Substitutions in a minibinder against a Sinocyclocheilus C2 domain-containing protein

The surface covered by the binder was a patch of strands, loops and helix on a C2 domain-containing protein from Sinocyclocheilus, where aromatic and aliphatic side chains lay among polar ones. The target sequence may represent a single domain of that protein, and the binder was a helical minibinder of 81 residues. All structures and outcomes described here were computed, and no affinity was measured.

Target sequence: MKLSVCGSNLLDRDVASKSDPFCVLLHDVDGNWVELARTETAVNNLNPVFGVKFQVDYHFEEVQKLKFAMFDEDKCSSQLYEHDFLGEFTCTLGVIVSNKKLHRPLILANGKPAGKGAITVRHHIIHYIAYMH

Starting binder sequence: MTEADLERLNVPELKRALAQVRRENDAELVNAAAEEIARKGTERDLPQVIDAVYVFLVLLGGDEAAFKRQRRRLEEIHAAQ

The two are predicted to dock like this:
């Protein structure tokens, strides 16, 4: 399936300009977060609509934990620690599949809300009724 | 695995050990393995190990203060080589 992501009212830690957000998708592998993919950076935009869609395989018999982590791109770097953290959203893929549109607050590392920052996740399942039998 | 075992490893072996001790959620060994990579590694290894520690301490652990302390320590160790 494919997941599309939007941000809303993201934190603006920069005094002179709006944040340049990108979103990172991580999944839980034996209690550790492992990066799957990243969106493009939305330059100077606190309400990004990301064009990159995340590809994930759904296994209904498993608990698949996902983390959506939002960052403000401050440097030309692939390393997450070099960017400003704008908050995260953690859920199971089962919750995403059960909700056509999921809108949730972003949470900072200390457990507090990231201001009014929020994330919207939509899933897209392509069902083929095949004429190929 | 102990901290003394880590001192015997080369950088590729340390990177594999770091991945393993992260899965075991052993913060003391994660920090120790990262320190050995900072000590033995190249300038390209340092940002990579800092990022692995960031994911472990901040994204998993929620502890930004511990990350800031460990990042500083890793940079100091690397600069001393």
């Amino acid at each position: 399936m494919k997941l599309s992501v939007c941000g809303s009212n993201l934190l603006d830690r920069d005094v002179a300009s709006k944040s340049d957000p990108f979103c990172v998708l991580l999944h839980d592998v034996d209690g550790n977060w492992v990066e799957l993919a990243r969106t493009e950076t939305a330059v100077n935009n606190l309400n990004p609509v990301f064009g990159v869609k995340f590809q994930v395989d759904y296994h209904f018999e498993e608990v698949q934990k996902l983390k959506f982590a939002m960052f403000d791109e401050d440097k030309c770097s692939s390393q997450l620690y070099e960017h400003d953290f704008l908050g995260e959203f953690t859920c199971t893929l089962g919750v995403i599949v059960s909700n056509k549109k999921l809108h949730r607050p972003l949470i900072l590392a200390n457990g507090k809300p990231a201001g009014k920052g929020a994330i919207t996740v939509r899933h897209h399942i392509i069902h083929y009724i095949a004429y190929m039998h | 695995m102990t901290e003394a075992d880590l001192e015997r490893l080369n950088v590729p072996e340390l990177k594999r050990a770091l991945a393993q001790v992260r899965r075991e959620n052993d913060a003391e060994l994660v920090n120790a393995a990262a320190e050995e990579i900072a000590r033995k590694g190249t300038e390209r290894d340092l940002p990579q190990v800092i990022d692995a520690v960031y994911v472990f301490l901040v994204l998993l652990g929620g502890d930004e203060a511990a990350f800031k302390r460990q990042r500083r320590r890793l940079e100091e160790i690397h600069a001393a080589q």

At the start, the binder's fourth helix made most of the contacts. Its Pro47, Ile50, Asp51 and Tyr54 gathered around target Gln79, Leu80 and Tyr81, while its Val55, Leu59 and Leu60 reached the strands bearing target Trp33, Lys67 and Phe85. From the fifth helix, binder Phe67 and Arg71 lay against target Tyr81, and binder Glu64 against target Ala109. Each trial altered the working design, meaning the best design up to that point, and was compared with it.

Trial 1. The variant combining Arg23 to Lys, Leu59 to Gly and Glu64 to Phe, set against the working design, was predicted to be a much weaker binder. Binder Leu59 had rested on target Phe85, with its backbone hydrogen bonded to target Lys67. Binder Glu64 had touched target Ala109, and binder Arg23, in the second helix, had only grazed target Asp30 and Asn32. The variant could not be placed reliably on the target. Glycine removes a hydrophobic side chain and tends to destabilize helices, making it a plausible cause, but the three effects could not be separated.

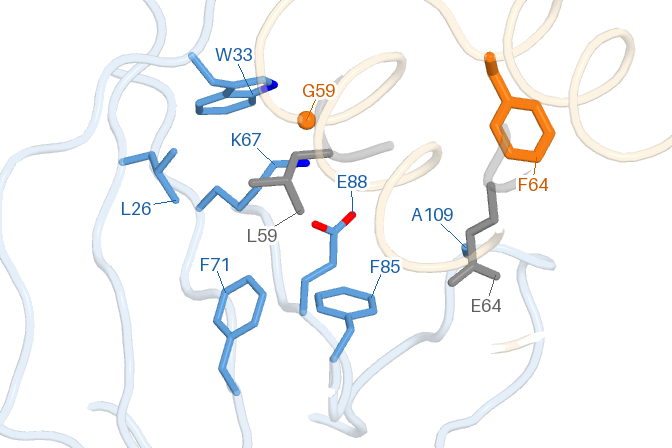
Leu59 to Gly and Glu64 to Phe are shown with target residues including Trp33, Lys67, Phe85 and Ala109, with old side chains in gray, new ones in orange and target residues in blue. Only one of the repeated predictions is pictured each time, with dashes for its possible hydrogen bonds; the description keeps to bonds found in a majority of the models.

Trial 2. For Ile50 to Val, Tyr54 to Phe and Gly62 to Ser together, the result was that predicted binding deteriorated. The binder adopted a different pose. Its residue 50 moved from target Tyr81 to Ala109, and its residue 54 left target Phe71, Leu80 and Tyr81 for Phe85, Glu88 and Ala109. In a binder loop, Ser62 met target Asn32 and hydrogen bonded to the backbone of Trp33, whereas the glycine had merely brushed target Ala109. These contacts apparently did not replace those around target Tyr81, although no single substitution could be blamed.

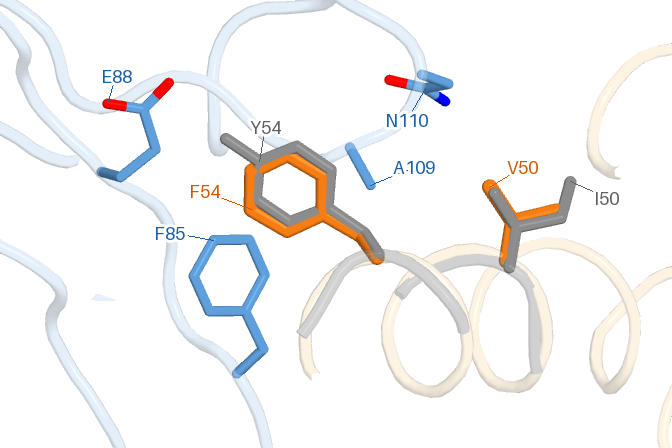
Tyr54 to Phe and Ile50 to Val are shown near target Phe85, Glu88, Ala109 and Asn110, with the old binder laid onto the new pose.

Trial 3. Following Asp51 to Glu, the modelled complex showed severely impaired binding. Binder Asp51 had nestled against target Gln79, Leu80 and Tyr81 and hydrogen bonded to the backbone of the latter two, while the variant yielded no dependable pose. Glutamate keeps the charge but is one methylene longer, which suggested that the carboxylate had to sit at a precise distance from the target's backbone amides.

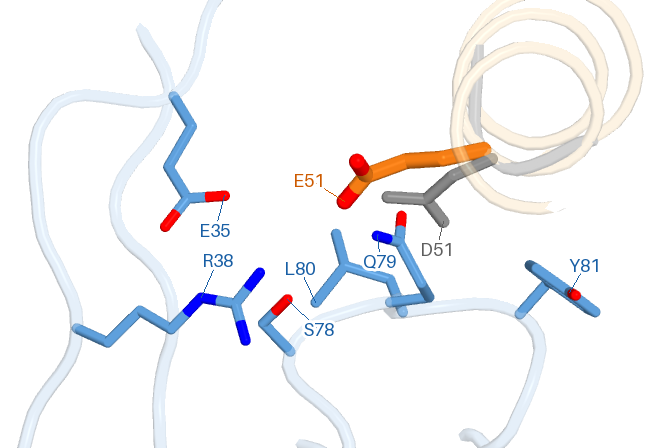
Asp51 to Glu is shown near target Gln79, Leu80 and Tyr81, with the variant laid onto the earlier design's pose.

Trial 4. With Asp51 to Thr, the binder's predicted grip on the target loosened greatly. Again, no trustworthy arrangement of the complex emerged. Threonine is short and polar, but its uncharged hydroxyl is a poor stand-in for a carboxylate accepting hydrogen bonds from target Leu80 and Tyr81. Together with the glutamate result, this implied that the site needed both the reach and the chemistry of aspartate.

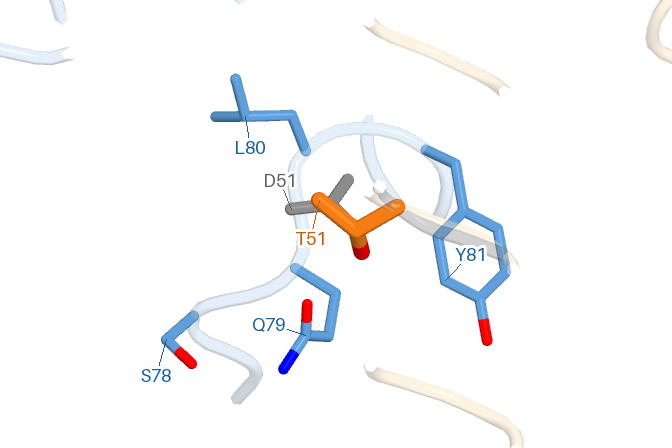
Asp51 to Thr is shown near target Ser78, Gln79, Leu80 and Tyr81, with the variant laid onto the earlier design's pose.

Trial 5. The Glu64 to Lys variant was predicted to bind more weakly than the working design. Binder Glu64 had lain against target Ala109, whereas the lysine hydrogen bonded to the backbone of target Gly31 in a changed pose. Reversing the charge may have favored another orientation, but the original contact with alanine did not itself explain a preference for glutamate.

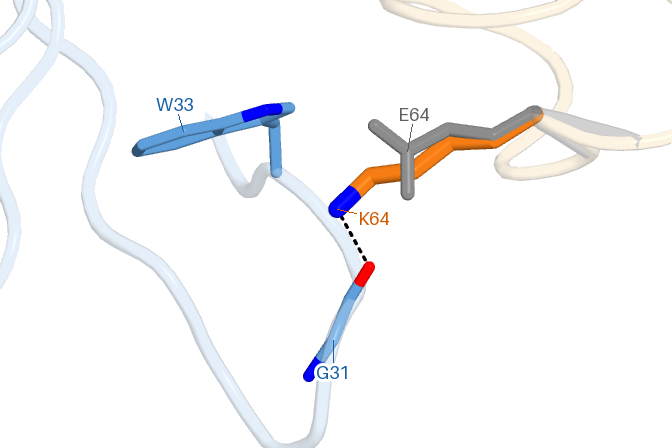
Glu64 to Lys is shown near target Gly31 and Trp33, with the old binder laid onto the new pose.

Trial 6. In the case of Gly61 to His, predicted binding improved. Neither residue at this position in the binder's fourth helix made a lasting contact with the target, so the contacts offered no explanation. Replacing a flexible glycine might have steadied the helix that carried most of the interface. His61 was retained in the working design.

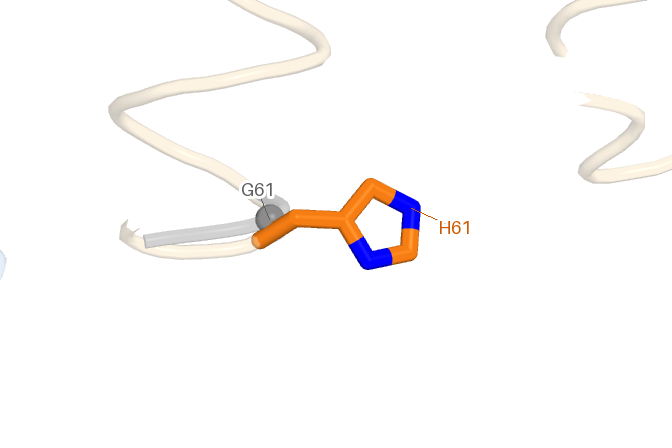
Gly61 to His is shown, with no target residue close enough to be drawn.

Trial 7. After Tyr54 to Leu, the complex showed a large decline in computed binding. Binder Tyr54 had spanned target Phe71, Leu80 and Tyr81, but leucine reached only the last two. Binder Asp51 also lost its packing against target Tyr81, although binder Arg71 gained a hydrogen bond to that residue's backbone. Hydrophobicity alone therefore seemed insufficient, and the long, flat ring was probably needed to reach target Phe71 and keep neighboring contacts seated.

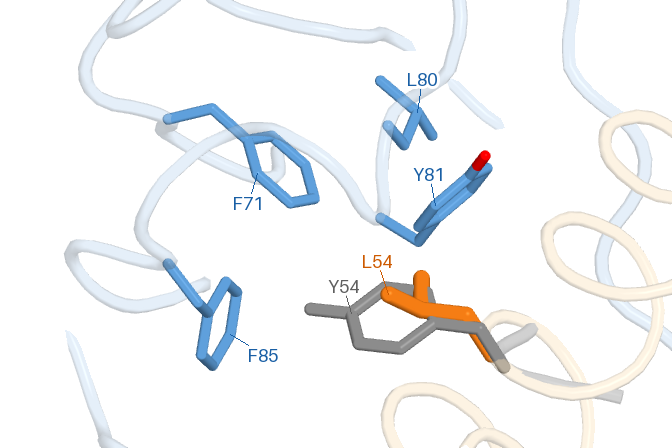
Tyr54 to Leu is shown with target Phe71, Leu80, Tyr81 and Phe85.

Trial 8. The modelled grip of the Val55 to Ile variant tightened. At this position in the binder's fourth helix, both residues lay against target Trp33. Isoleucine adds one carbon and suits a helix somewhat better than valine, so either a closer fit to the indole ring or a steadier helix could have contributed, although no new contact partner appeared. Ile55 was carried forward.

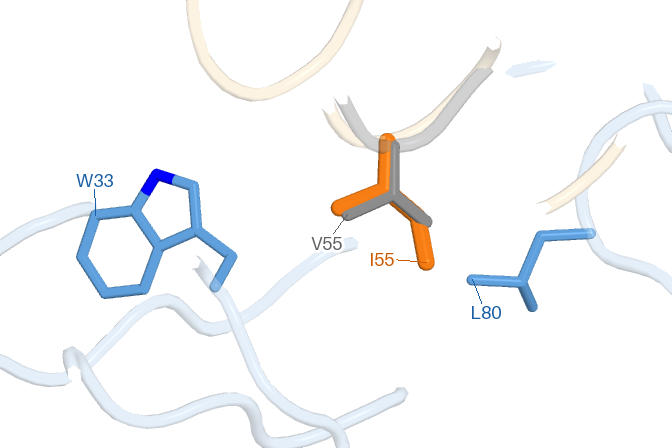
Val55 to Ile is shown with target Trp33 and Leu80.

Trial 9. The variant carrying Leu60 to Arg, Gln70 to Ala and Gln81 to Arg was predicted to be a stronger binder than the working design. Binder Leu60 had leaned on target Trp33. Arginine instead lay against target Gly31, hydrogen bonding to its backbone and to target Asn32, a polar edge suited to a long side chain rich in hydrogen bond donors. Binder positions 70, in the fifth helix, and 81, at the chain's end, had no persistent target contact before or after. Arg60 was thus the most visible candidate for the gain, but it was not tested alone. All three substitutions were kept.

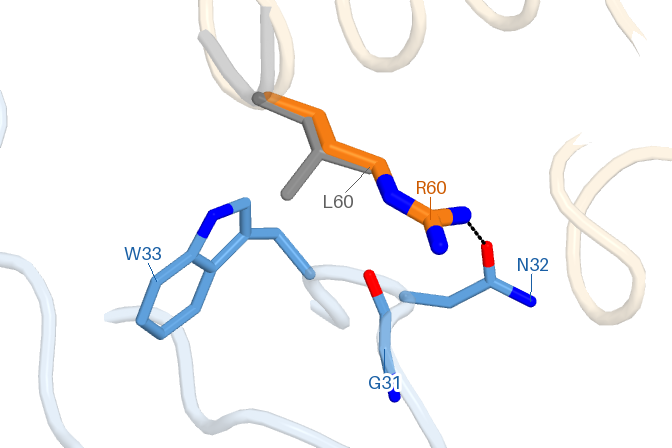
Leu60 to Arg is shown with target Gly31, Asn32 and Trp33.

Trial 10. For Val49 to Ala, predicted binding held about steady. Although this position belonged to the binder's fourth helix, neither side chain engaged the target consistently, which probably explained why the smaller residue was tolerated. The working design kept Val49.

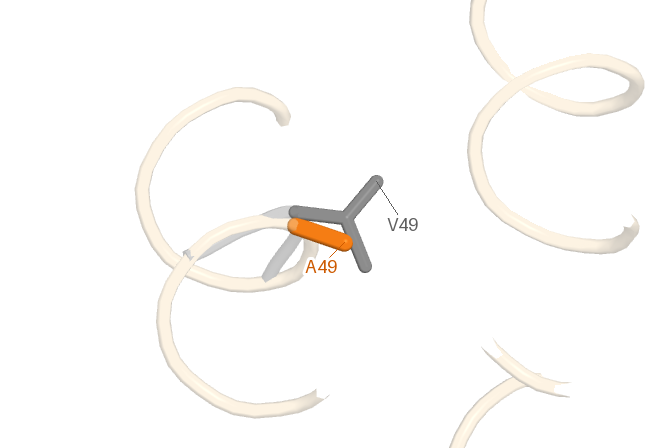
Val49 to Ala is shown, with no target residue near enough to be drawn.

Trial 11. Following Leu59 to Phe, the complex showed impaired binding in the prediction. In the working design, binder Leu59 lay against target Lys67 and Phe85, and its backbone hydrogen bonded to the lysine. Phenylalanine touched both and also target Leu26, Trp33, Ala69 and Phe71, while binder Ile55, whose contact with target Trp33 had become marginal, settled against it again. The hydrogen bond, however, was lost. The bulkier ring may have displaced the binder's backbone, at a cost that broader hydrophobic contact did not repay.

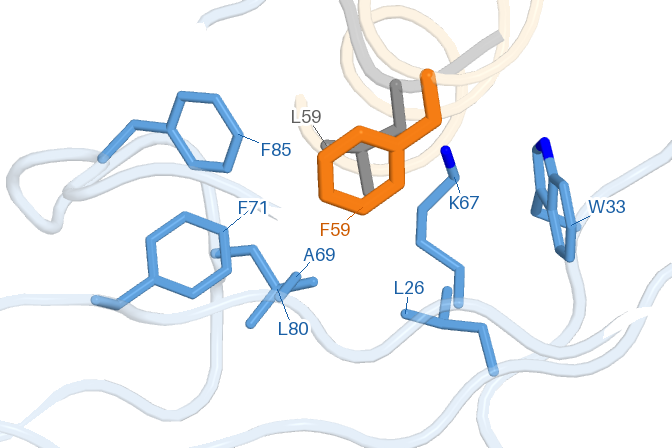
Leu59 to Phe is shown with target Leu26, Trp33, Lys67, Ala69, Phe71 and Phe85.

Trial 12. With Ile50 to Tyr, Ile55 to Val and Phe67 to Ile combined, the predicted grip loosened sharply. Binder Ile50 and Phe67 had both pressed against target Tyr81, while binder Ile55 had only skimmed target Trp33. No credible pose was found for the variant. Enlarging one partner of target Tyr81 and shrinking another may have spoiled the fit around its ring. The return to Val55 also undid an earlier gain, so the loss could not be assigned to one position.

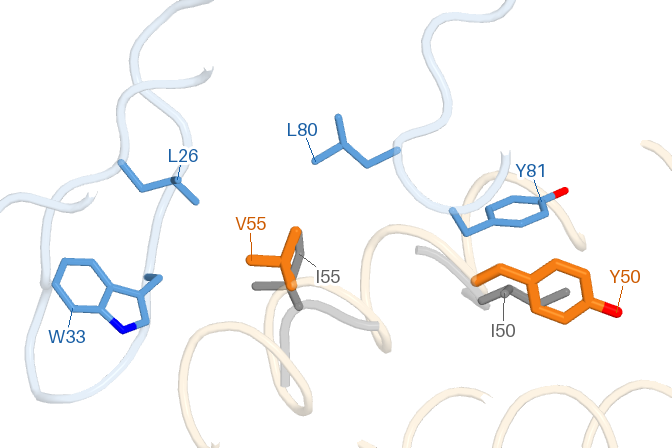
Ile55 to Val and Ile50 to Tyr are shown with target Leu26, Trp33, Leu80 and Tyr81.

Trial 13. The variant with Ile50 to Leu, Leu59 to Asn and Phe67 to Ala was predicted to be a far weaker binder than the working design. Its position on the target was left unresolved. The substitutions reshaped one binder contact with target Tyr81, removed the aromatic ring from another, and put a polar amide where leucine had met target Phe85 and Lys67. Both hydrophobic regions were probably disturbed, in unknown proportions.

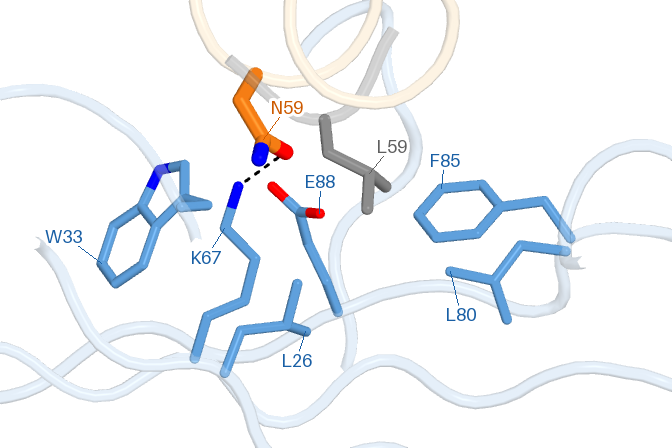
Leu59 to Asn is shown with target residues including Trp33, Lys67, Phe85 and Glu88.

Trial 14. In the case of Glu3 to Ala, computed binding stayed about the same. This position in the binder's first helix had no stable target contact with either side chain. Binder Ile55 made fuller contact with target Trp33, without evident benefit. The substitution was not adopted.

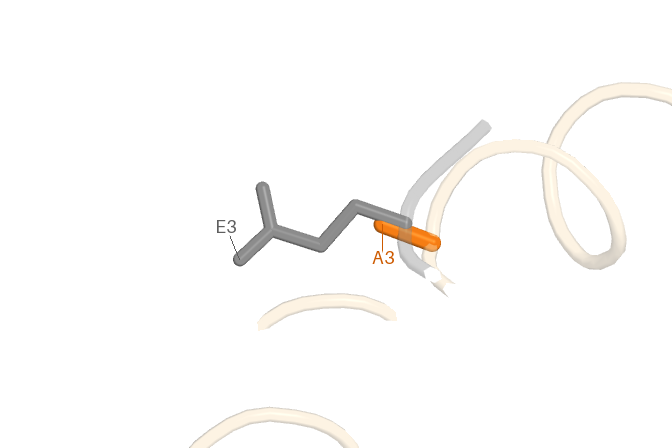
Glu3 to Ala is shown, with no target residue within drawing range.

Trial 15. After Ala52 to Ser, the modelled complex showed essentially unchanged binding. Despite directly following Asp51 in the binder, neither residue maintained contact with the target, and the added hydroxyl appeared to matter little. Ala52 remained in the working design.

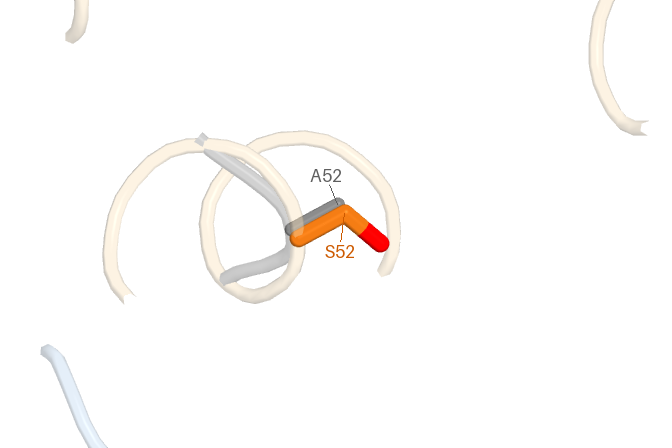
Ala52 to Ser is shown, with no target residue close enough to appear.

Trial 16. The predicted grip of the Leu59 to Val variant loosened markedly. Valine still touched target Lys67 and now met target Trp33, but both the contact with target Phe85 and the binder's backbone hydrogen bond to the lysine disappeared. The shorter, beta-branched side chain probably could not bridge the same gap. Since phenylalanine had also lost that hydrogen bond, leucine appeared to offer the size and shape that allowed packing and hydrogen bonding together.

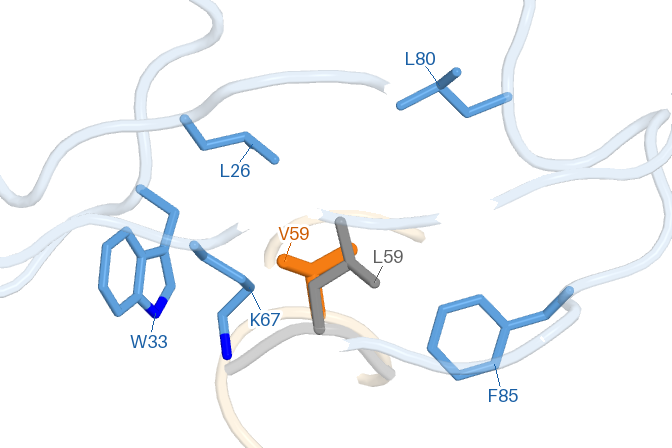
Leu59 to Val is shown with target Leu26, Trp33, Lys67, Leu80 and Phe85.

Trial 17. Set against the working design, the variant combining Arg23 to Asn, Tyr54 to Met and Ile55 to Ser was predicted to bind much more weakly. It gave no reliable complex. Binder Arg23 had been only marginally in touch with target Asp30 and Asn32, as had binder Ile55 with target Trp33, whereas binder Tyr54 had lain against target Phe71, Leu80 and Tyr81. Loss of the ring was a likely contributor, in keeping with the leucine result, although the other substitutions could also have mattered.

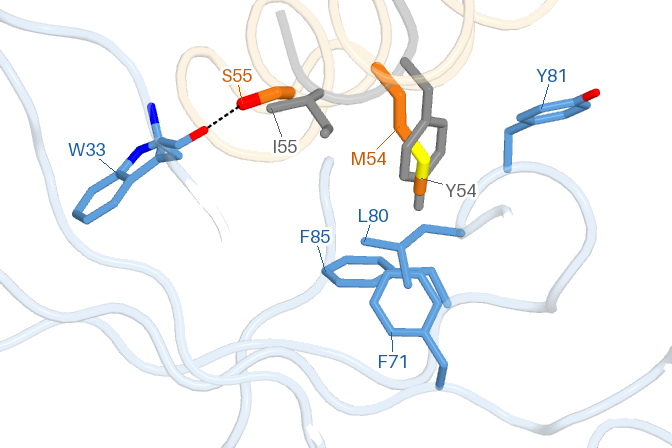
Tyr54 to Met and Ile55 to Ser are shown with target Trp33, Phe71, Leu80, Tyr81 and Phe85.

The best design overall was the one obtained in trial 9, carrying Val55 to Ile, Leu60 to Arg, Gly61 to His, Gln70 to Ala and Gln81 to Arg. It was predicted to bind far better than the starting design, and its interface was modelled with confidence.

Final binder sequence: MTEADLERLNVPELKRALAQVRRENDAELVNAAAEEIARKGTERDLPQVIDAVYIFLVLRHGDEAAFKRARRRLEEIHAAR

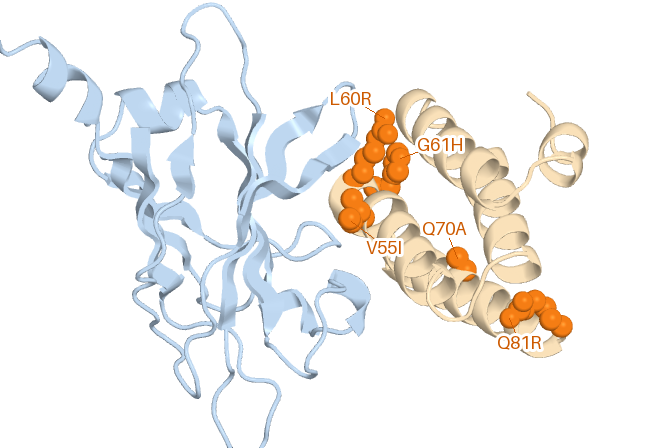
The whole final complex is shown with the target in pale blue, the binder in pale orange and the side chains that differ from the start as orange spheres.

For this target, the predictions favored a helix presenting Asp51 to the backbone of target Leu80 and Tyr81, the aromatic Tyr54 to target Phe71, Leu80 and Tyr81, and the medium-sized, hydrophobic Leu59 to target Lys67 and Phe85. Binder Pro47, Ile50, Phe67 and Arg71 completed the packing around target Tyr81, though none was varied alone. The predictions also favored isoleucine over valine at binder position 55, histidine over glycine at 61, glutamate over lysine at 64 and, as part of a combined change, arginine at 60 facing target Gly31 and Asn32. Binder positions 3, 49 and 52 tolerated the substitutions tried. The predictions argued against lengthening or neutralizing binder Asp51, removing the ring at 54, making residue 59 either larger or smaller, and changing several partners of target Tyr81 at once.